Client: My target is a response regulator transcription factor from a Deltaproteobacteria bacterium: MSERDPPSGAERLGVVIVEEHPARRLGRAAALSARWRVLALESADTLSRVQRAERPALVLLSVDPAHPGAATRAAQRAKTELSPPRVGLLCHGRVDDPAALVLGCGADGWLGGEVNEATLNAWVAQVMRGERPITQDPAPRRGLLGRLWGR

My starting design is a 77-residue minibinder: MNPYKKVFVTIEVEKDGRKMIIYAVKYKGSKDPYWHFKYKNTIIEQKQTEDPNSPEGIKEAEDIAKIILDFFAKLEQ

Structure prediction before any mutation:
């Protein structure tokens, strides 16, 4: 039970990040640490135990765009816990139909592509509020000539 | 008082003015504990360990903590 703490990080909602790439893991954890209570994991191996012990509000799972199945299966598993967290999928890249992946695994949001700290935090806040934001940078329209002459 | 974890072996590591708190956590039902590497109120890394009470286990965790502190030194410059 939170006592007389000021409206600050002492009442921060917990976010668990699962990301195997060391620089991306630490960078994302640093980016979110100003607003959220973050715990960063290298893999989903301990996720169920961490969920029970830490009771995060949100779990963020990294998606390999070439092989999204591992992340979607982990999202399904995270949702099987009693009083499960919200689950967001972070993709360092693009997939053809992120909405279908989110719907299929029961995730609560998708953020694809390169994003800065402000965008990541704003998206996390949307997920924390109960929204289901599905955001991905659009595919490039044309090659280099198109960029030079038609844009 | 958290029935799902036990926290023990808490160590402060300092390098070049930056501090990290590392501690071992054993989750209910798991065999081995994990080091948590805490920087500025965030657990930024978790690593499995078999013997956090041994001098060797502690030195290994301290070495990892110093590497992480070097990363944050570069990030924060």
């Amino acid at each position: 039970m939170s006592e007389r703490d000021p409206p600050s990080g002492a009442e921060r909602l917990g976010v668990v990040i699962v990301e195997e790439h060391p620089a991306r893991r630490l960078g994302r954890a640093a980016a979110l640490s100003a607003r959220w209570r973050v715990l960063a994991l290298e893999s989903a191996d301990t996720l169920s135990r961490v969920q029970r012990a830490e009771r995060p509000a949100l779990v963020l799972l990294s998606v390999d765009p070439a092989h999204p199945g591992a992340a979607t299966r982990a999202a399904q598993r995270a949702k099987t816990e009693l009083s499960p967290p919200r689950v967001g999928l972070l993709c360092h890249g693009r997939v053809d139909d992120p909405a279908a992946l989110v719907l299929g695994c029961g995730a609560d949001g998708w953020l694809g592509g390169e994003v800065n700290e402000a965008t990541l935090n704003a998206w996390v806040a949307q997920v924390m509020r109960g929204e289901r934001p599905i955001t991905q940078d659009p595919a490039p329209r044309r090659g280099l000539l198109g960029r030079l002459w038609g844009r | 008082m958290n029935p799902y974890k036990k926290v023990f072996v808490t160590i402060e590591v300092e390098k070049d003015g930056r501090k990290m708190i590392i501690y071992a956590v054993k989750y209910k039902g798991s065999k081995d504990p994990y080091w948590h590497f805490k920087y500025k109120n965030t657990i930024i890394e978790q690593k499995q360990t078999e013997d956090p009470n041994s001098p060797e286990g502690i030195k290994e965790a301290e070495d990892i903590a110093k590497i992480i502190l070097d990363f944050f030194a570069k990030l924060e410059q």

Where does it sit?

Consultant: The structures here are modeled, so every effect on binding is a prediction, not a measurement. The binder's fourth strand pairs with a target strand, through backbone hydrogen bonds from binder I43 to target V38 and A40. On one side, binder I44, F71 and F72 cover the target helix carrying L26 and A30. On the other, binder Y4, K5 and Y27 meet the target helix around R49, V50 and A53.

Client: For the first step, does K28Y+K47R+F72I give better predicted affinity than the starting design has?

Consultant: No, poorer predicted affinity. Binder loop residue K47 forms a salt bridge with target E42, binder helix residue F72 rests on target A30, and binder K28 grazes target R49. The variant cannot be placed reliably, and no single mutation can be blamed. The start remains the running best.

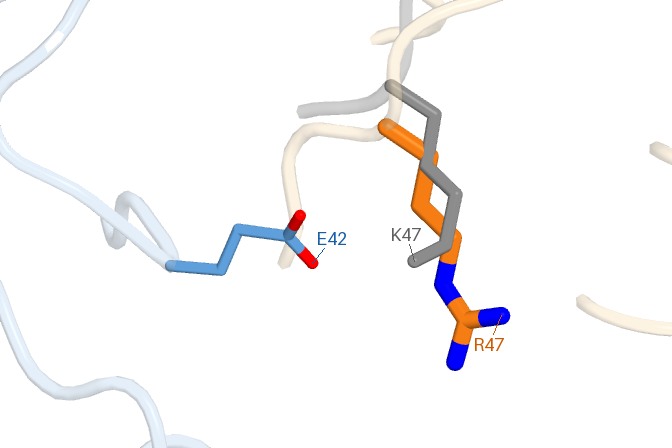
Binder K47R is shown near target E42, with the old side chain gray, the new one orange and target residues blue. These views use one predicted model apiece and draw its polar contacts as dashes; a bond that most other predictions lack is treated as absent in the text.

Client: With Y27L, is the binder predicted to become less sticky toward the target?

Consultant: Yes, far less sticky in the model. Binder Y27, on the second strand, lies across target R49, V50 and A53. With leucine, no dependable pose emerges, which suggests that a smaller, branched side chain cannot replace the broad ring.

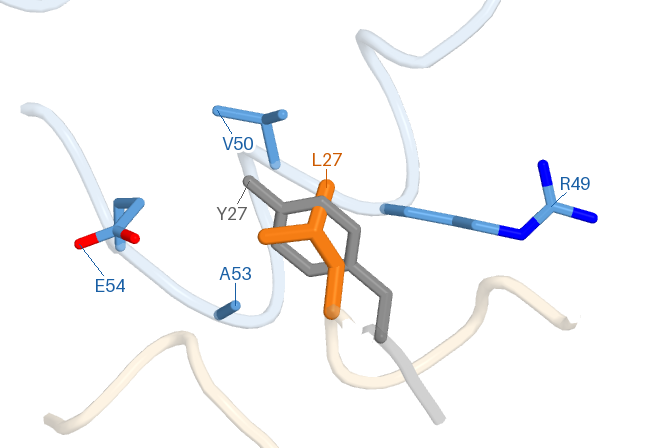
Binder Y27L is laid onto the earlier pose beside target R49, V50, A53 and E54.

Client: Should I expect L75M to leave binding intact, or change it?

Consultant: Expect it to stay about the same. In the binder's helix, L75 only brushes target A30, while methionine settles against it. The closer contact brings no evident benefit, so L75 stays.

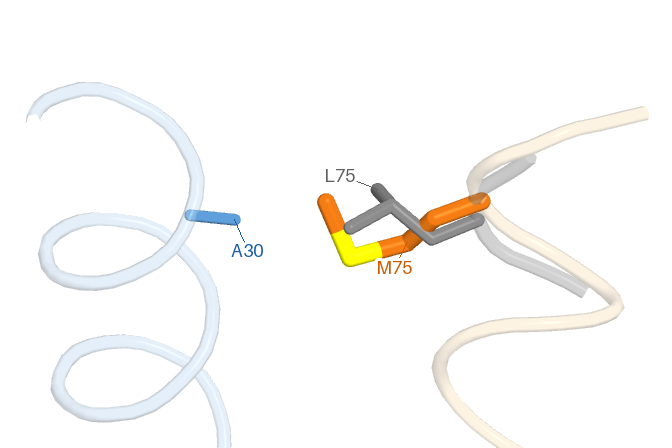
Binder L75M is shown beside target A30.

Client: Is binding worse or better with Y27W+E45A+Q46G?

Consultant: Far worse, by prediction. Besides enlarging the ring at binder position 27, this strips two fourth-strand side chains: E45, which forms a salt bridge with target R25, and Q46, which touches target L41 and hydrogen-bonds to target T46. Without a trustworthy pose, the cause stays open.

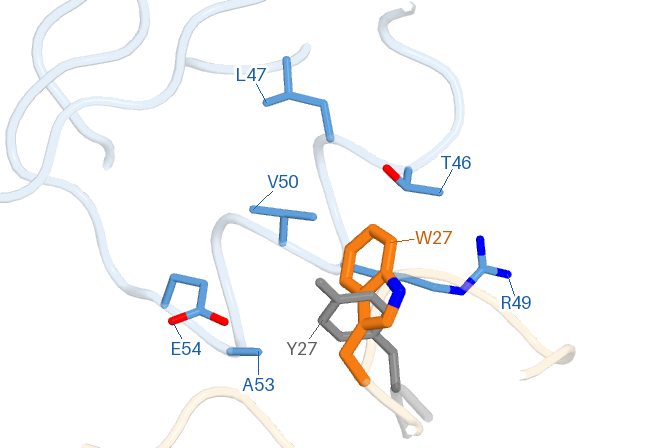
Binder Y27W is laid onto the earlier pose near target T46, R49, V50 and A53.

Client: Does Y27G+N41G+F72V give better affinity than the running best has?

Consultant: No, much poorer predicted affinity, and no clear placement. The binder loses the rings facing target V50 and A30, plus a loop side chain that skims target R12. Lost nonpolar packing is a plausible cause, though the mutations are not separated.

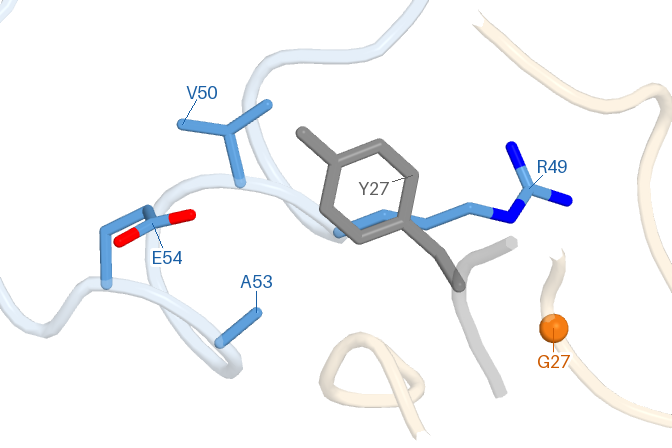
Binder Y27G is laid onto the earlier pose beside target R49, V50, A53 and E54.

Client: With Y34H+H36N+E45L, does the binder become less sticky?

Consultant: Yes, it is predicted to be far less sticky, so the start still stands. On the binder's third strand, Y34 leans on target T46, and H36 lightly meets target L39 and E54. Leucine at binder position 45 cannot keep the salt bridge to target R25, but the variant's pose is too uncertain to show which change matters.

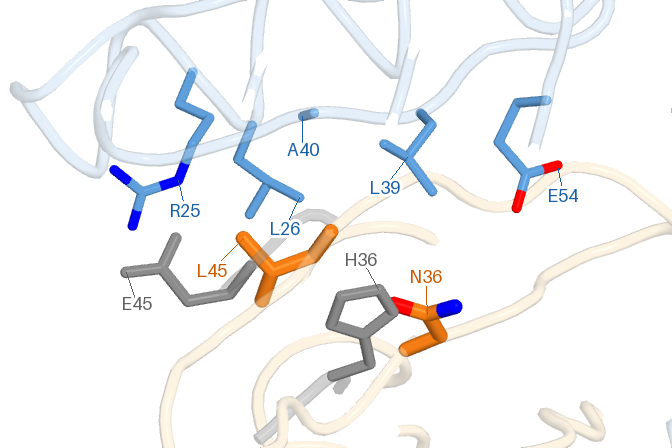
Binder E45L and H36N are shown with target R25, L26, L39, A40 and E54.

Client: Should I expect K5Y+Y27F+Y34D to leave binding intact, or change it?

Consultant: Expect a large change for the better; this becomes the running best. The pose shifts. Binder F27 covers target T46, R49 and V50, while binder D34 gives up steady target contact. Binder Y5 still touches target A53, without lysine's salt bridge to target E54.

The backbones of binder K28, N41 and E45 gain hydrogen bonds to target R49, V38 and R25, respectively. Binder N2 and S30 lose contacts, and E45 its salt bridge. Better backbone seating may outweigh those losses, but this step alone credits no single mutation.

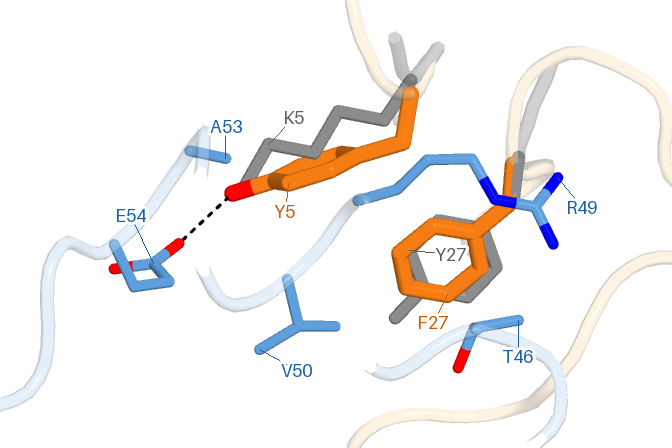
Binder Y27F and K5Y are shown near target T46, R49, V50, A53 and E54, with the old binder laid onto the new pose.

Client: Is binding worse or better with Y4W+H36I+Q46L?

Consultant: Predicted binding is far worse. In the running best, binder loop residue Y4 lies against target R52 and A53, binder H36 grazes target L39, and binder Q46 hydrogen-bonds to target R25. Leucine's side chain cannot make that bond, and tryptophan may fit poorly, but there is no reliable pose to check.

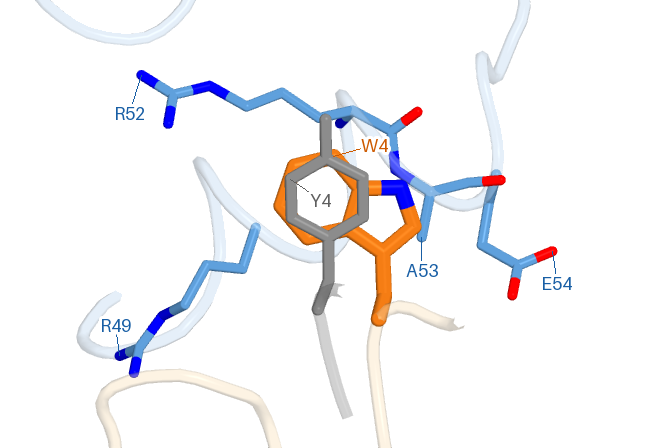
Binder Y4W is laid onto the earlier pose beside target R49, R52, A53 and E54.

Client: Does I43F give better affinity than the running best has?

Consultant: No, far poorer computed affinity. Like isoleucine, binder F43 pairs with target V38 and A40 and touches target L39, so its own contacts do not explain the drop. Binder F27 loses target T46, hinting that the replacement disturbs seating farther away.

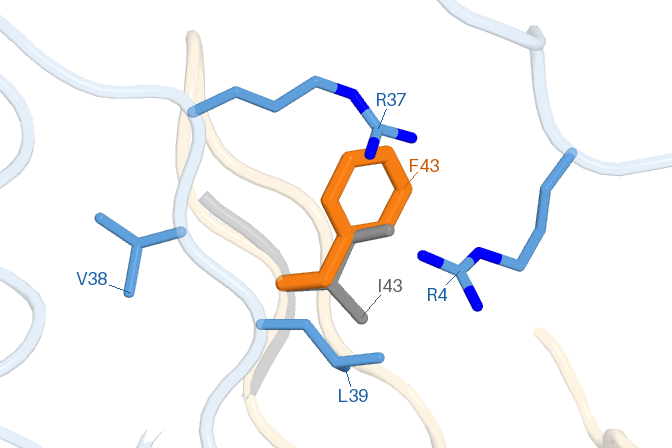
Binder I43F is shown with target R4, R37, V38 and L39.

Client: With N41Q, does the binder become less sticky?

Consultant: Yes, much less sticky, by prediction. Binder N41, in the loop before the fourth strand, rests against target R12 and pairs its backbone with target V38. Glutamine adds just one methylene, yet leaves no convincing pose. Asparagine's shorter reach or its backbone preferences may suit this loop.

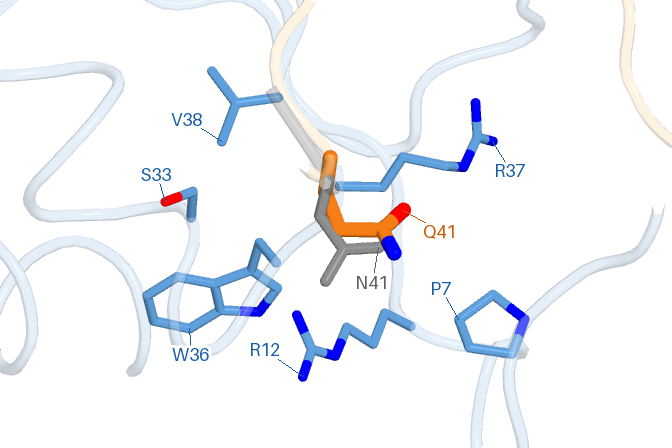
Binder N41Q is shown near target R12, S33 and V38.

Client: Should I expect Q46K to leave binding intact, or change it?

Consultant: Expect a change for the better, and K46 joins the running best. Binder Q46 hydrogen-bonds to target R25, whereas lysine only skims target R25 and E42. Binder F71 also loses contact with target G27. These contacts do not explain the gain; a loose attraction to target E42 is possible, but no salt bridge appears.

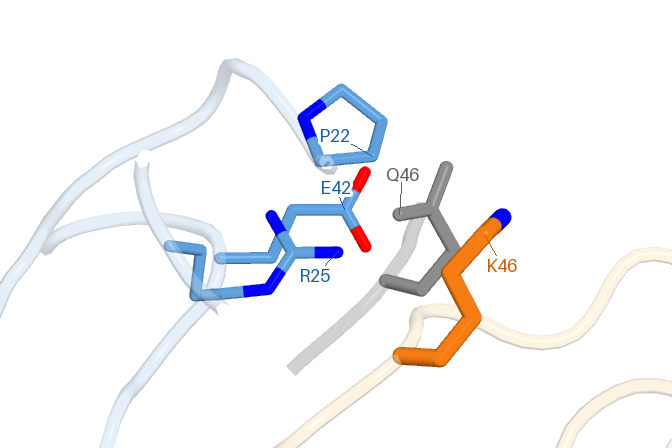
Binder Q46K is shown with target P22, R25 and E42.

Client: Is binding worse or better with I44L?

Consultant: Far worse in the model. On the fourth strand, binder I44 touches target R25 and L26; leucine keeps only L26. The binder also loses E45's backbone bond to target R25, F27's contact with target T46 and T42's with target A29, although its N41 gains target S33. Isoleucine branches next to the backbone and favors strands, which may help keep this one seated.

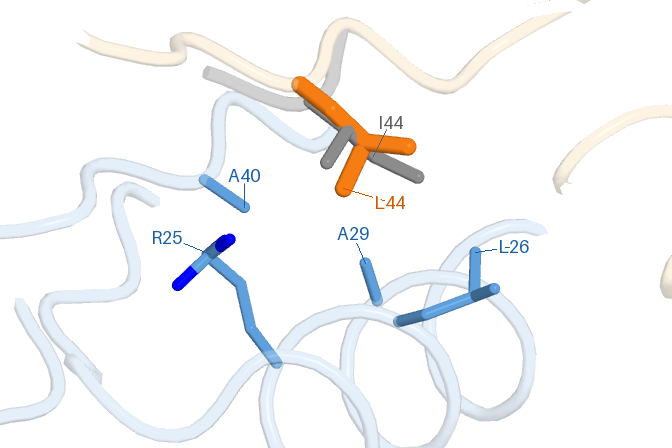
Binder I44L is shown with target R25, L26, A29 and A40.

Client: Does F8L give better affinity than the running best has?

Consultant: Yes, better predicted affinity, so L8 is carried forward. On the binder's first strand, F8 has no steady target contact, and leucine scarcely reaches target M1. The benefit may be indirect: binder K38 now meets target D5, and binder N41 hydrogen-bonds to the backbone of target S33, while binder T42 leaves target A29.

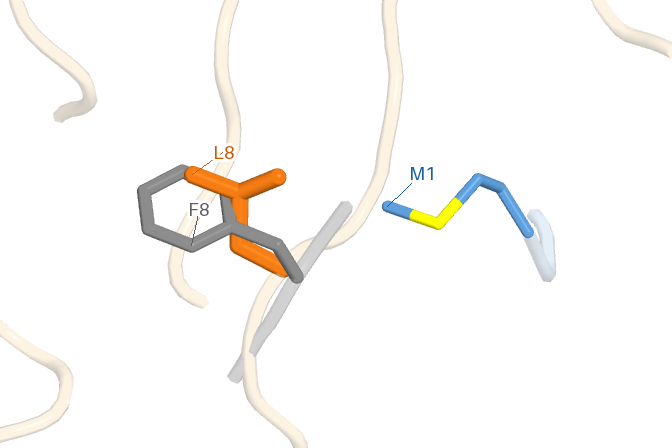
Binder F8L is shown near target M1.

Client: With Y5K, does the binder become less sticky?

Consultant: Yes, it is modeled as less sticky, so Y5 stays. This first-strand tyrosine lies against target R4 and A53. Lysine restores the salt bridge to target E54, and some contacts form elsewhere, but binder F27 slips from target T46 and binder K38 from target D5. The ring's packing seems more useful than the charge pair.

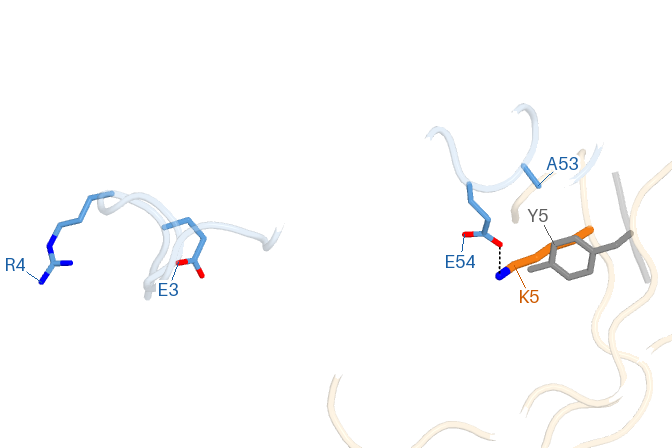
Binder Y5K is shown with target E3, R4, A53 and E54.

Client: Should I expect F27Y to leave binding intact, or change it?

Consultant: Expect a large change for the worse. The ring keeps target R49 and V50 but trades T46 for A53. Binder K38, N41 and E45 lose contacts with target D5, R12 and R25, respectively. The added hydroxyl apparently favors a different seating, which supports a real contribution from Y27F in the earlier triple mutation.

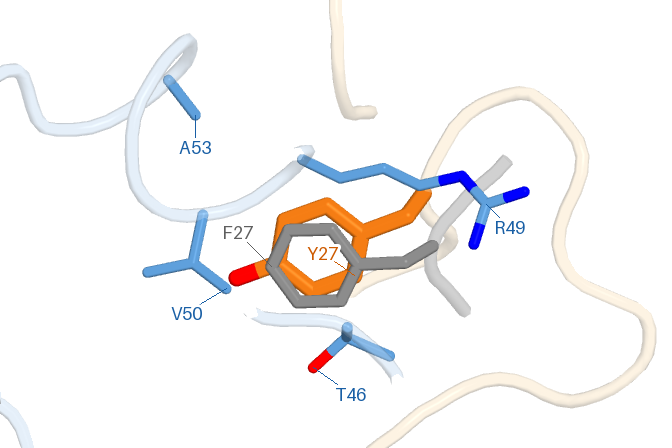
Binder F27Y is shown with target T46, R49, V50 and A53.

Client: Is binding worse or better with F27L+I43E+F72L?

Consultant: Far worse, as computed. Binder L27 holds target R49 and V50 but misses T46. Binder E43 keeps the strand pairing, yet loses target R4 and P7 and puts a charge beside nonpolar L39. Binder L72 hardly reaches target A30, where phenylalanine covers both L26 and A30. Each could contribute, and new hydrogen bonds from binder N2 and Y5 do not compensate.

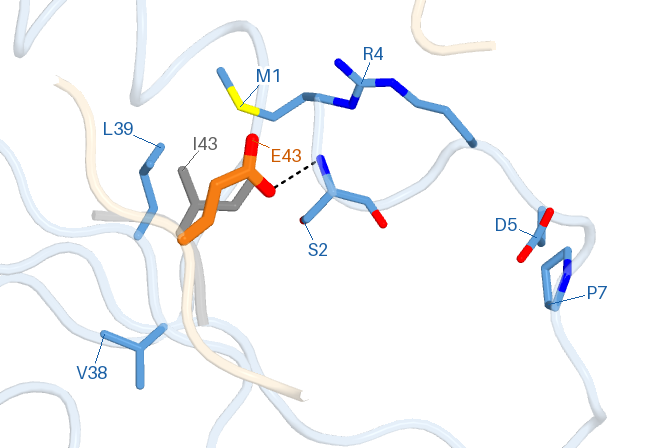
Binder I43E is shown near target R4, P7, V38 and L39.

Client: Does S30D give better affinity than the running best has?

Consultant: No, poorer predicted affinity. Binder loop residue S30 just brushes target T46, while aspartate forms a salt bridge with target R49. Binder Y23 gains a bond to target D5, and binder N41 trades target R12 for S8. The contacts do not clearly explain the decline, though exposed salt bridges often fail to repay the cost of shedding water.

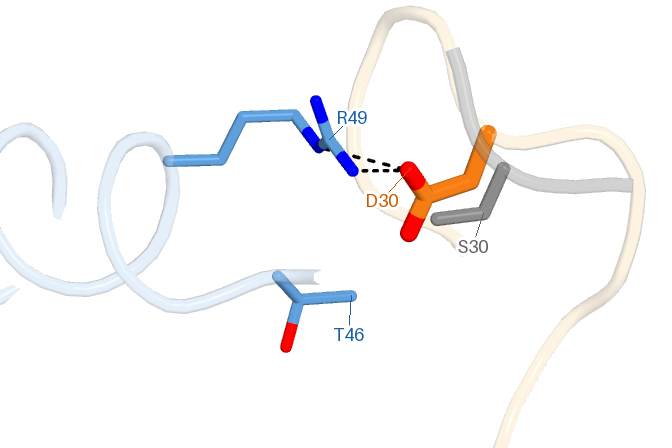
Binder S30D is shown with target T46 and R49.

Client: With H36E+I43F+I44Y, does the binder become less sticky?

Consultant: Yes, far less sticky in the prediction, with no settled pose. Binder H36 rests on target R4, binder I43 on target R4, P7 and L39, and binder I44 on target L26. Two bulky rings may crowd the paired strand. I43F is unfavorable alone in an earlier step; the other mutations' shares are unknown.

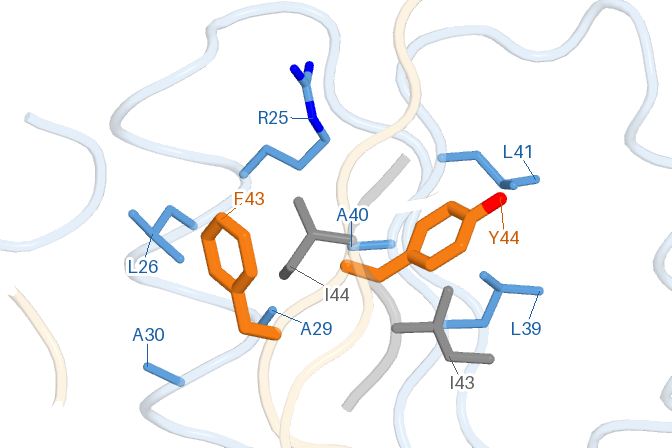
Binder I43F and I44Y are laid onto the earlier pose near target R25, L26, L39 and A40.

Client: Which design comes out best overall?

Consultant: The one carrying K5Y+F8L+Y27F+Y34D+Q46K, predicted to bind far better than the start, with a confidently modeled interface: MNPYYKVLVTIEVEKDGRKMIIYAVKFKGSKDPDWHFKYKNTIIEKKQTEDPNSPEGIKEAEDIAKIILDFFAKLEQ

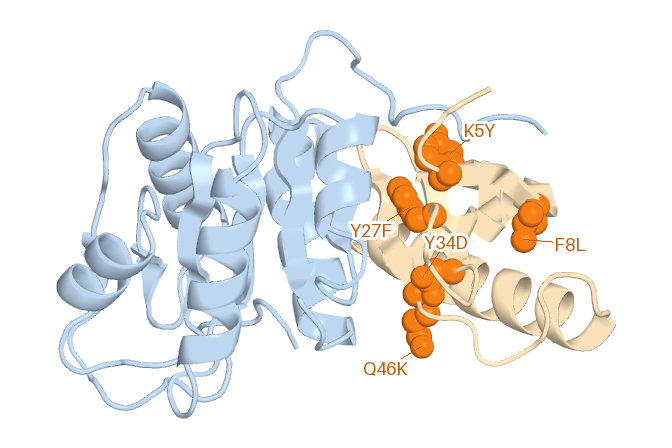
The whole final complex shows the target pale blue and the binder pale orange, with side chains that differ from the start as orange spheres.

Client: What does this target want from a binder?

Consultant: The predictions favor backbone pairing from binder N41, I43 and E45 to target V38 and A40, with asparagine at 41 and isoleucines at 43 and 44. They favor rings on both flanks: binder F27 against target T46, R49 and V50, binder Y4 and Y5 by target A53, and binder F71 and F72 over target L26 and A30. Of those rings, only positions 5 and 27 are tested alone.

In the final model, binder V7, Y23, H36 and K38 also hold the target's N-terminal segment, and binder K47 forms a salt bridge with target D45. Binder L8 and K46 are favored despite little direct contact.

The predictions disfavor tyrosine or leucine at binder position 27, a ring at 43, and even the modest swaps N41Q and I44L. Nor do they reward the salt bridges added at binder positions 5 and 30. Here they appear to favor close shape fit and backbone hydrogen bonds over extra charge pairs.